A tryptophan, set in a strand near a leucine-bearing helix, was the most distinctive residue at this site on the target, a Tat pathway signal sequence domain protein from Alphaproteobacteria.

Target sequence: MNMTSKALTTITLTLLALPALADTAPSMDGMPRLAIGGYDTVAYFTVGKAVPGSLDYQTVWHDARWQFANKQDLDLFLANPEKYAAQYDGHCAMGVAYENGHKDTVDPEAFTIVNGKLYVNHTKYWTNEWRKNEVGNISRADKNWVTVKDTPEPTK

Starting 64-residue minibinder: SRRLRAQLRQAQRIMRNLQEIREENRRKQKEETAQARAADALIGANLRLLADYQASLRRAIRRS

Here is the predicted structure of the unmutated complex.
């Protein structure tokens, strides 16, 4: 990430002090949203399956928290986040690809890698629909993402 | 409170892990690469964000 050219000003996250009342919650209230349920995006490429990340190995990138199973995977992501991040900042790829593209949450198990890029969907059903026309779906999602990226996060 | 202190400890663990990666990457910078510079910049941004988060949590802990 280049401090002079892009995301540093967009990473200006206002830290609001929120009183936390629940002793058992592992959440980091006041930090950016958790991408893809905290699953390790590097592991999709190296192990070929969904692997849960650790709260201890995480970084903020593109206004989301990305978690990794170990220090090595975090190191790999830090060196090249564009290579290892899920496309559309970890939002449902079919949701972005729709004519009225929108952000939706994902099932970390509902993934595919196409031409070295990671796509996740809300359910395995939508990954199967995605696969029926990957070229067309990627084309629409990439085009739509230009504007969808700036829309609000889903509330659920 | 216990929740705020747990969040503070978690932030501290994240910071330690990023600092370890930063030290390792800086030792490798004698063989300078664009990727090493990009990683260092990203870590620096995260350390600043976590420092601000720590400060906000400490203020909230003092009020509780």
């Amino acid at each position: 990430m280049n401090m002079t050219s892009k995301a540093l000003t967009t990473i200006t996250l206002t830290l609001l002090a929120l009183p936390a009342l629940a002793d058992t919650a592992p959440s980091m209230d006041g930090m950016p949203r958790l991408a893809i349920g905290g699953y390790d995006t590097v592991a999709y490429f190296t192990v070929g399956k969904a692997v849960p990340g650790s709260l201890d190995y995480q970084t903020v990138w593109h206004d989301a928290r990305w978690q990794f199973a170990n220090k090595q995977d975090l190191d790999l992501f830090l060196a090249n986040p564009e290579k290892y991040a899920a496309q559309y900042d970890g939002h449902c790829a079919m949701g972005v690809a729709y004519e009225n593209g929108h952000k939706d949450t994902v099932d970390p198990e509902a993934f595919t890698i196409v031409n070295g890029k990671l796509y996740v969907n809300h359910t395995k059903y939508w990954t199967n629909e995605w696969r029926k026309n990957e070229v067309g779906n990627i084309s629409r999602a990439d085009k739509n993402w230009v504007t969808v990226k700036d829309t609000p996060e889903p509330t659920k | 409170s216990r929740r705020l202190r747990a969040q503070l400890r978690q932030a501290q663990r994240i910071m330690r892990n990023l600092q370890e990666i930063r030290e390792e990457n800086r030792r490798k910078q004698k063989e300078e690469t664009a990727q090493a510079r990009a990683a260092d910049a990203l870590i620096g941004a995260n350390l600043r964000l976590l420092a601000d988060y720590q400060a906000s949590l400490r203020r909230a802990i003092r009020r509780s």

All structures and binding changes here were computed, not measured. Each variant was made from the best binder so far, the parent, and compared with it.

The first variant combined I14V and N17T in helix 1. The starting binder had no reliable placement on the target, so none of its residues had assignable contacts. The substitutions reduced predicted affinity. The variant was also unplaced, leaving the cause unclear.

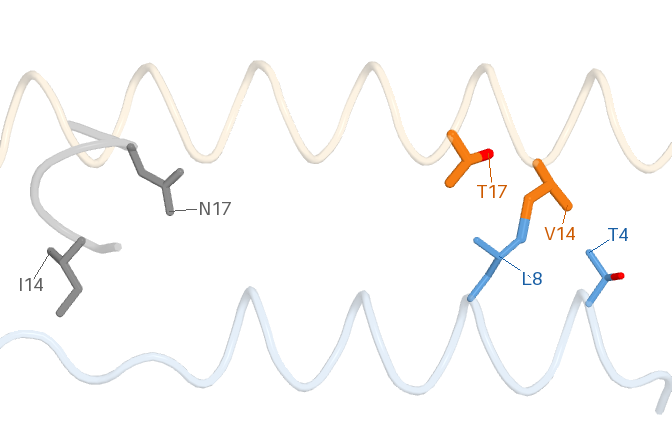
I14V and N17T overlaid near target Thr4 and Leu8, with old side chains gray, new ones orange and target residues blue. Here and below, any dashes link polar atoms that lie close in one sampled model; the discussion ignores those that don't recur across predictions.

N17S alone swapped the same asparagine's amide for a small hydroxyl. Predicted affinity went down, with no trustworthy contacts to say why.

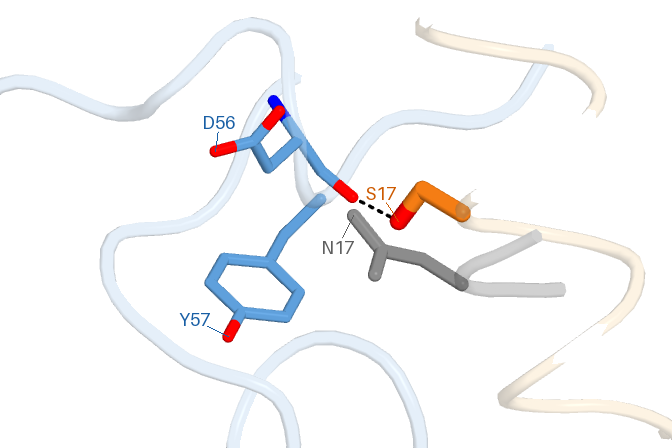
N17S with target Asp56 and Tyr57.

A45L enlarged an alanine in helix 2. This variant was modelled to bind much like the parent, and the added hydrophobic surface did not settle its placement.

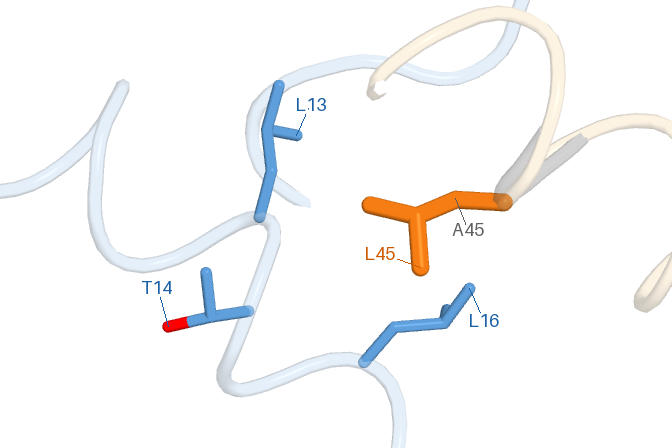
A45L overlaid near target Leu13, Thr14 and Leu16.

N46I and Y53D, both in helix 2, traded an amide for a hydrocarbon and an aromatic ring for an acid. The pair reduced predicted affinity. Docking stayed uncertain, and neither mutation could be blamed alone.

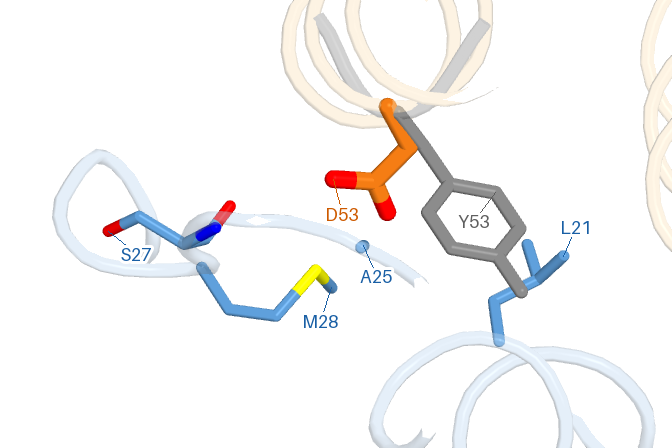
Y53D overlaid near target Leu21, Ala25, Ser27 and Met28.

R2H replaced an arginine at the start of helix 1. Predicted affinity stayed about the same, and the new histidine made no consistent contact with the target.

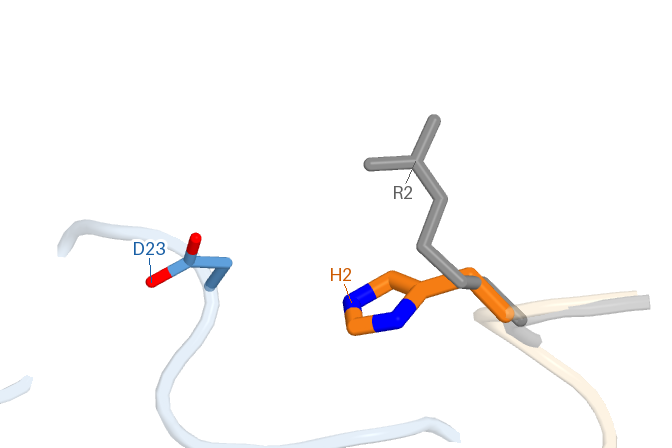
R2H with target Asp23.

I43L moved the branch point of a helix 2 side chain. The variant was expected to bind more loosely, though no dependable complex emerged to explain it.

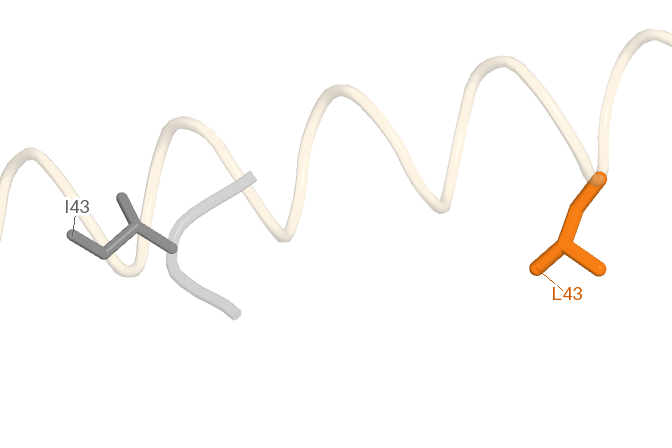
I43L overlaid, with no target residue close enough to draw.

A39L put a bulkier hydrophobe in place of another helix 2 alanine. The substitution lowered computed affinity, and the leucine's contacts could not be established.

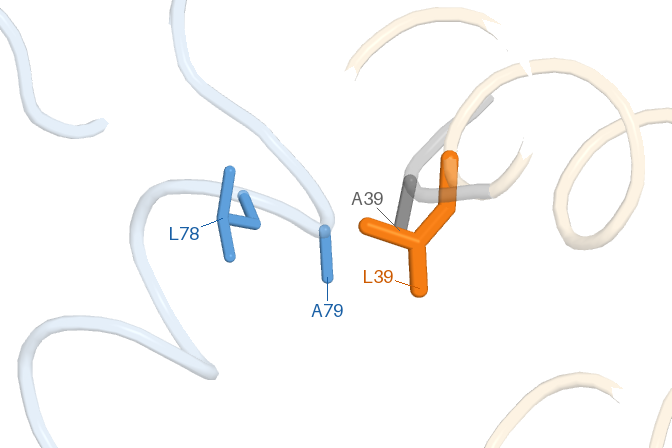
A39L with target Leu78 and Ala79.

L50N made a helix 2 leucine polar. Predicted affinity fell, again without a settled placement. Asparagine's poor helix propensity may have contributed.

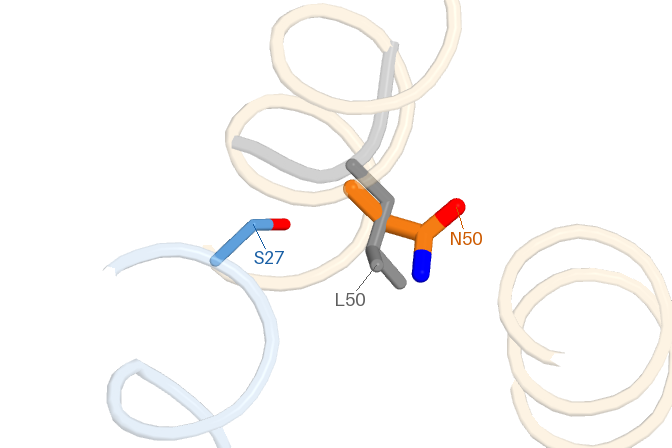
L50N overlaid near target Ser27.

Q54M exchanged a glutamine late in helix 2 for a nonpolar side chain of similar length. The variant was predicted to bind far more tightly and became the parent. The binder now had an interpretable position, yet its Met54 made no lasting target contact, so any explanation would probably be indirect.

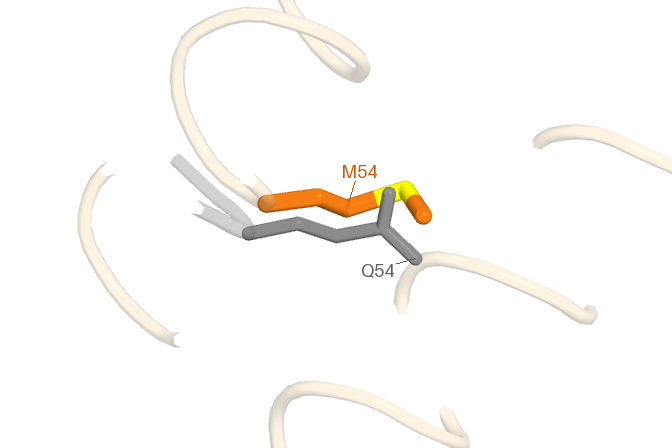
Q54M, with no target residue close enough to draw.

R3E reversed the charge of the binder's Arg3, in helix 1, which had formed a salt bridge with target Asp29. The substitution was about neutral for predicted affinity and was not kept. The glutamate only grazed target Ser27, while binder Gln10 gained packing against target Pro26 and Met28, perhaps offsetting the lost bridge.

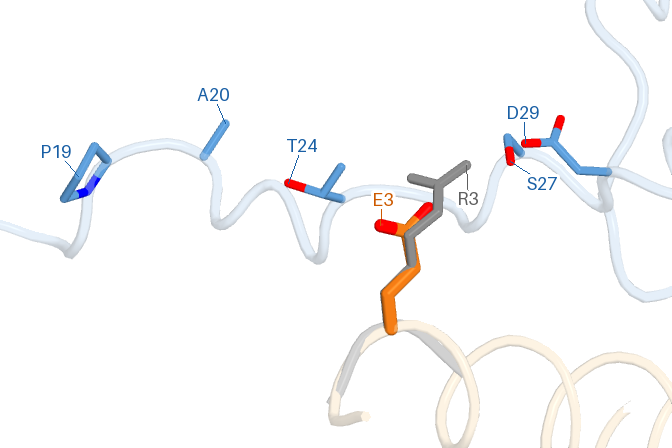
R3E with target Pro19, Ala20, Thr24, Ser27 and Asp29.

A39T changed a helix 2 alanine that had lightly brushed target Leu78 and Ala79. Predicted affinity rose sharply, and the mutation was carried forward. The threonine packed against both residues and hydrogen-bonded to the backbone of target Leu78. Its compact pairing of methyl and hydroxyl probably suited this spot. Leucine could not have supplied that side-chain bond, although it was tried on a different parent.

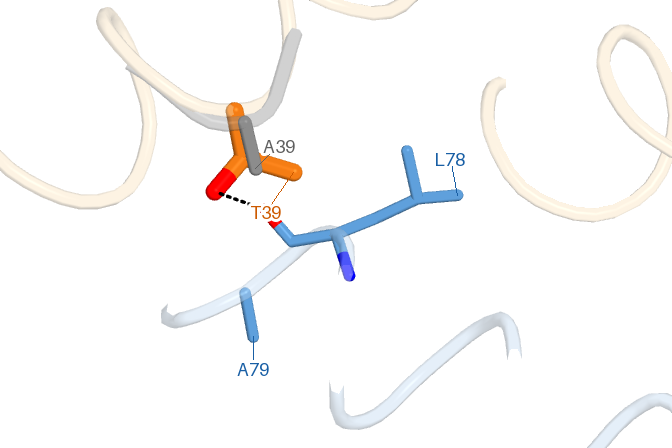
A39T with target Leu78 and Ala79.

L18R introduced a charge in helix 1, where the leucine had skimmed target Gln58, Leu74 and Leu78. The variant was modelled to bind far more loosely and lost its defined placement. A long, charged side chain was probably hard to accommodate beside the target's leucines.

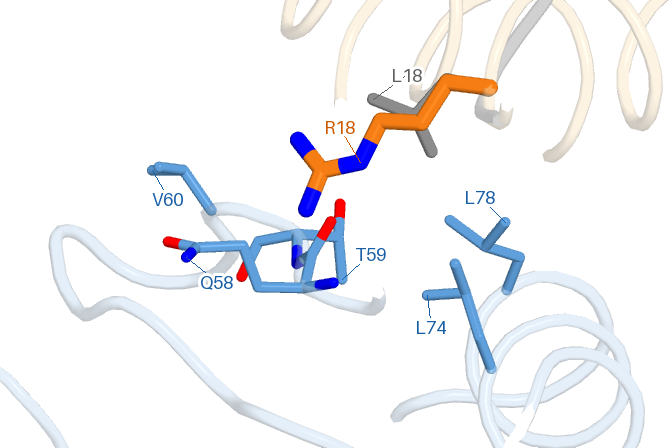
L18R overlaid near target Gln58, Thr59, Val60, Leu74 and Leu78.

N25H replaced a helix 1 asparagine in marginal contact with target Asp75. The substitution greatly reduced predicted affinity. The histidine found no regular partner, and losing so faint a contact did not explain the size of the drop.

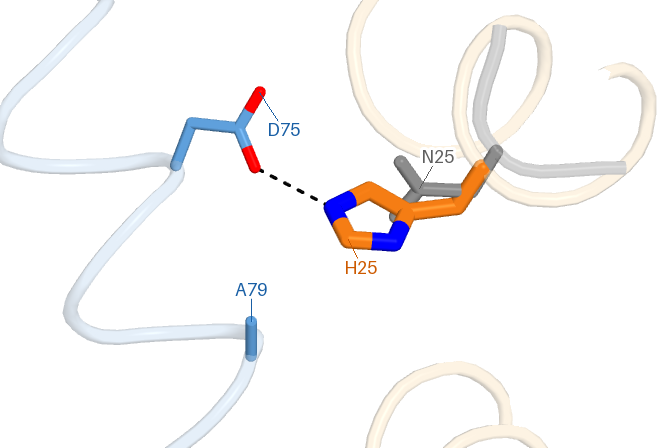
N25H with target Asp75 and Ala79.

I14W and N17A came together in helix 1. The isoleucine had packed against target Met28, Asp56 and Gln58, while the asparagine had hydrogen-bonded to the target's Asp56 backbone and rested on its Tyr57. Predicted affinity dropped steeply, and no reliable complex remained. Crowding by tryptophan, loss of the hydrogen bond, or both could have been responsible.

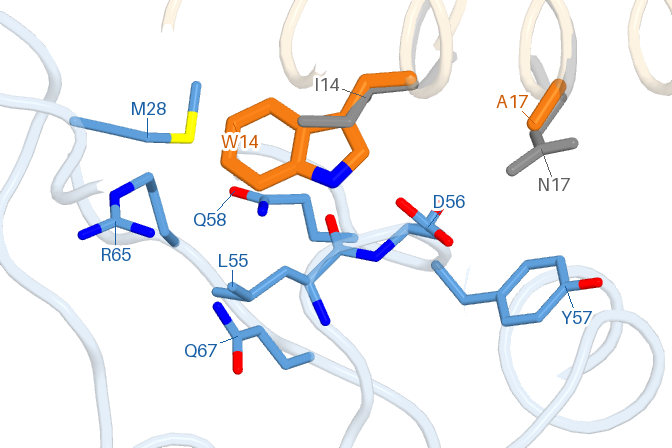
I14W and N17A overlaid near target Met28, Asp56, Tyr57 and Gln58.

Q7R and I43W altered both helices. The helix 1 glutamine had lain against target Pro26 and hydrogen-bonded to the backbone and side chain of target Ser27, and the helix 2 isoleucine had packed against target Leu78. The variant was expected to bind much more weakly and could not be placed with confidence. Either larger side chain might have disrupted the fit.

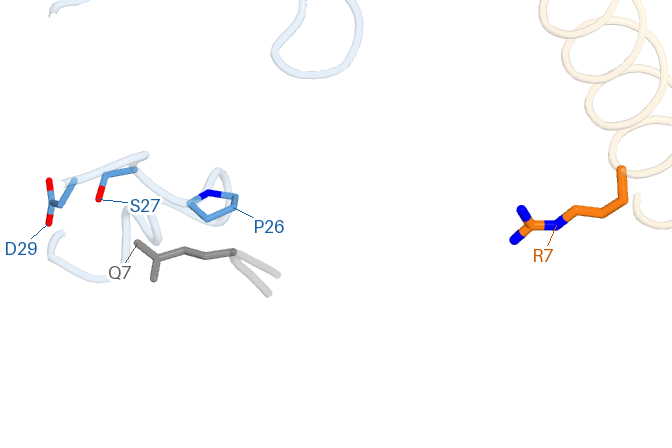
Q7R overlaid near target Pro26, Ser27 and Asp29.

I21K and L50A changed a hydrophobe in each helix. The isoleucine had nestled among target Lys71, Leu74, Asp75 and Leu78, whereas the leucine had just reached target Met28 and Met31. The substitutions strongly reduced computed affinity, and docking became uncertain. A lysine beside the target's leucines and Lys71 was a plausible cause, but its effect was not separated from that of L50A.

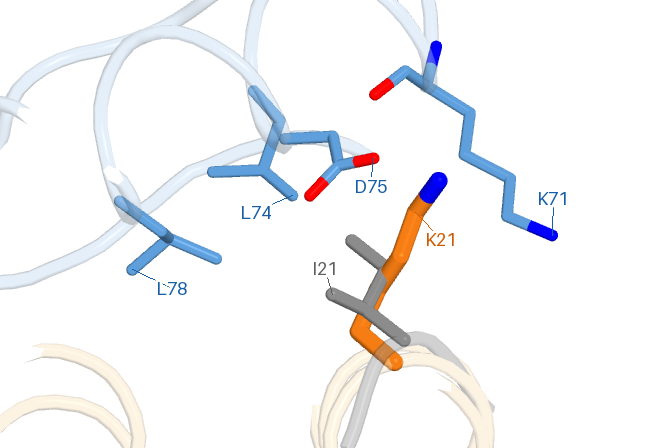
I21K overlaid near target Lys71, Leu74, Asp75 and Leu78.

R3E was then paired with E32P. In this parent, binder Arg3 hydrogen-bonded to target Ser27, and binder Glu32, in the loop between the helices, had no persistent target contact. Predicted affinity went up, and both mutations were kept. Neither new residue engaged the target consistently. Proline may have stiffened the loop, but it was never tested alone, and the neutral result for R3E came from an earlier parent.

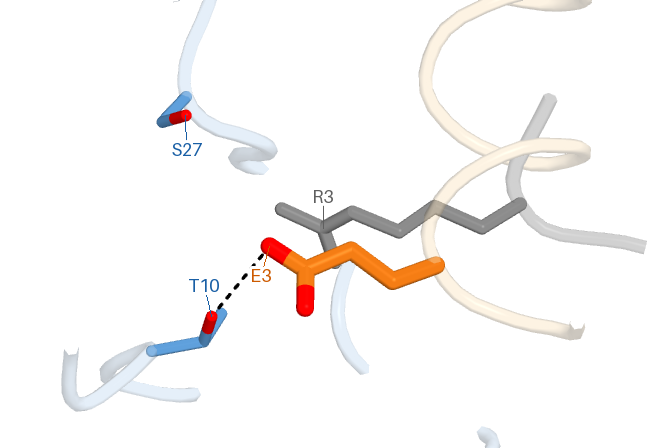
R3E with target Thr10 and Ser27.

Y53K replaced a helix 2 tyrosine that had lain against target Met28 and Met31. The variant was predicted to bind about as well as the parent and was not kept. The lysine hydrogen-bonded to the backbone of target Asp29. Elsewhere, binder Leu18 gained packing with target Leu74, binder Ile14 lost it with target Met28, and binder Glu24 came near the like-charged target Asp75. These gains and losses may have cancelled.

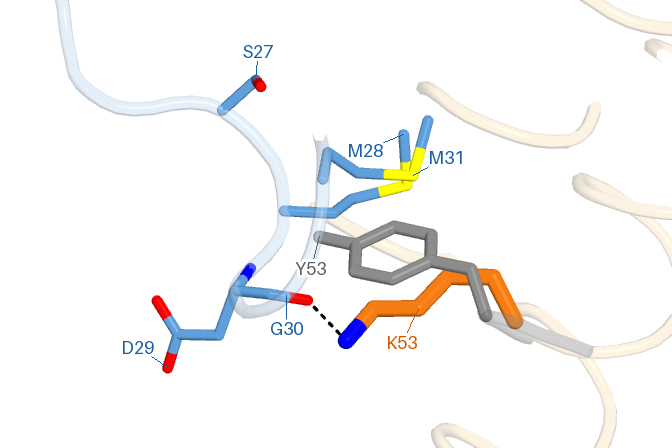
Y53K with target Ser27, Met28, Asp29, Gly30 and Met31.

The best design overall carried R3E, E32P, A39T and Q54M. It had a confidently modelled interface and far better predicted binding than the start.

Final sequence: SRELRAQLRQAQRIMRNLQEIREENRRKQKEPTAQARATDALIGANLRLLADYMASLRRAIRRS

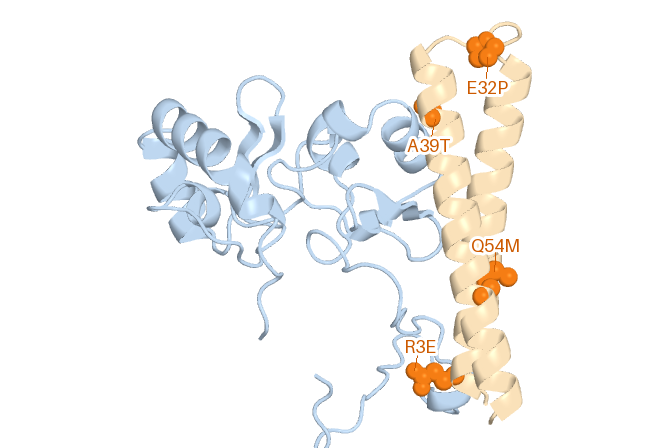
The final complex, with the target pale blue, the binder pale orange and side chains that differ from the start as orange spheres.

Taken together, the predictions favored a binder with aliphatic side chains around target Leu78. Binder Ile21, Leu42 and Ile43 all met it, with Leu42 also reaching target Trp61. The clearest gain at the interface came from a small hydrogen-bond donor at binder position 39, where threonine engaged that leucine's backbone. Further along helix 2, Leu49 covered target Met31 and Val60, and position 53 accepted either tyrosine or lysine.

Around this core, the models favored amides that could reach the target's backbone: binder Gln7, Gln10, Asn17, Gln35 and Asn46 bonded to target Ser27, Leu55, Asp56, Ala79 and Val60, respectively. Binder Ile14 added packing at target Met28, Asp56 and Gln58. Charges were complementary, with binder Arg13 facing target Asp56 and binder Glu20 and Glu24 facing target Lys71, though these pairs were never tested by mutation.

The predictions argued against arginine at binder position 18 and histidine at 25. On the weaker evidence of paired mutations, they also disfavored tryptophan at 14 or 43, positive charge at 7 or 21, and trimming 17 or 50 to alanine.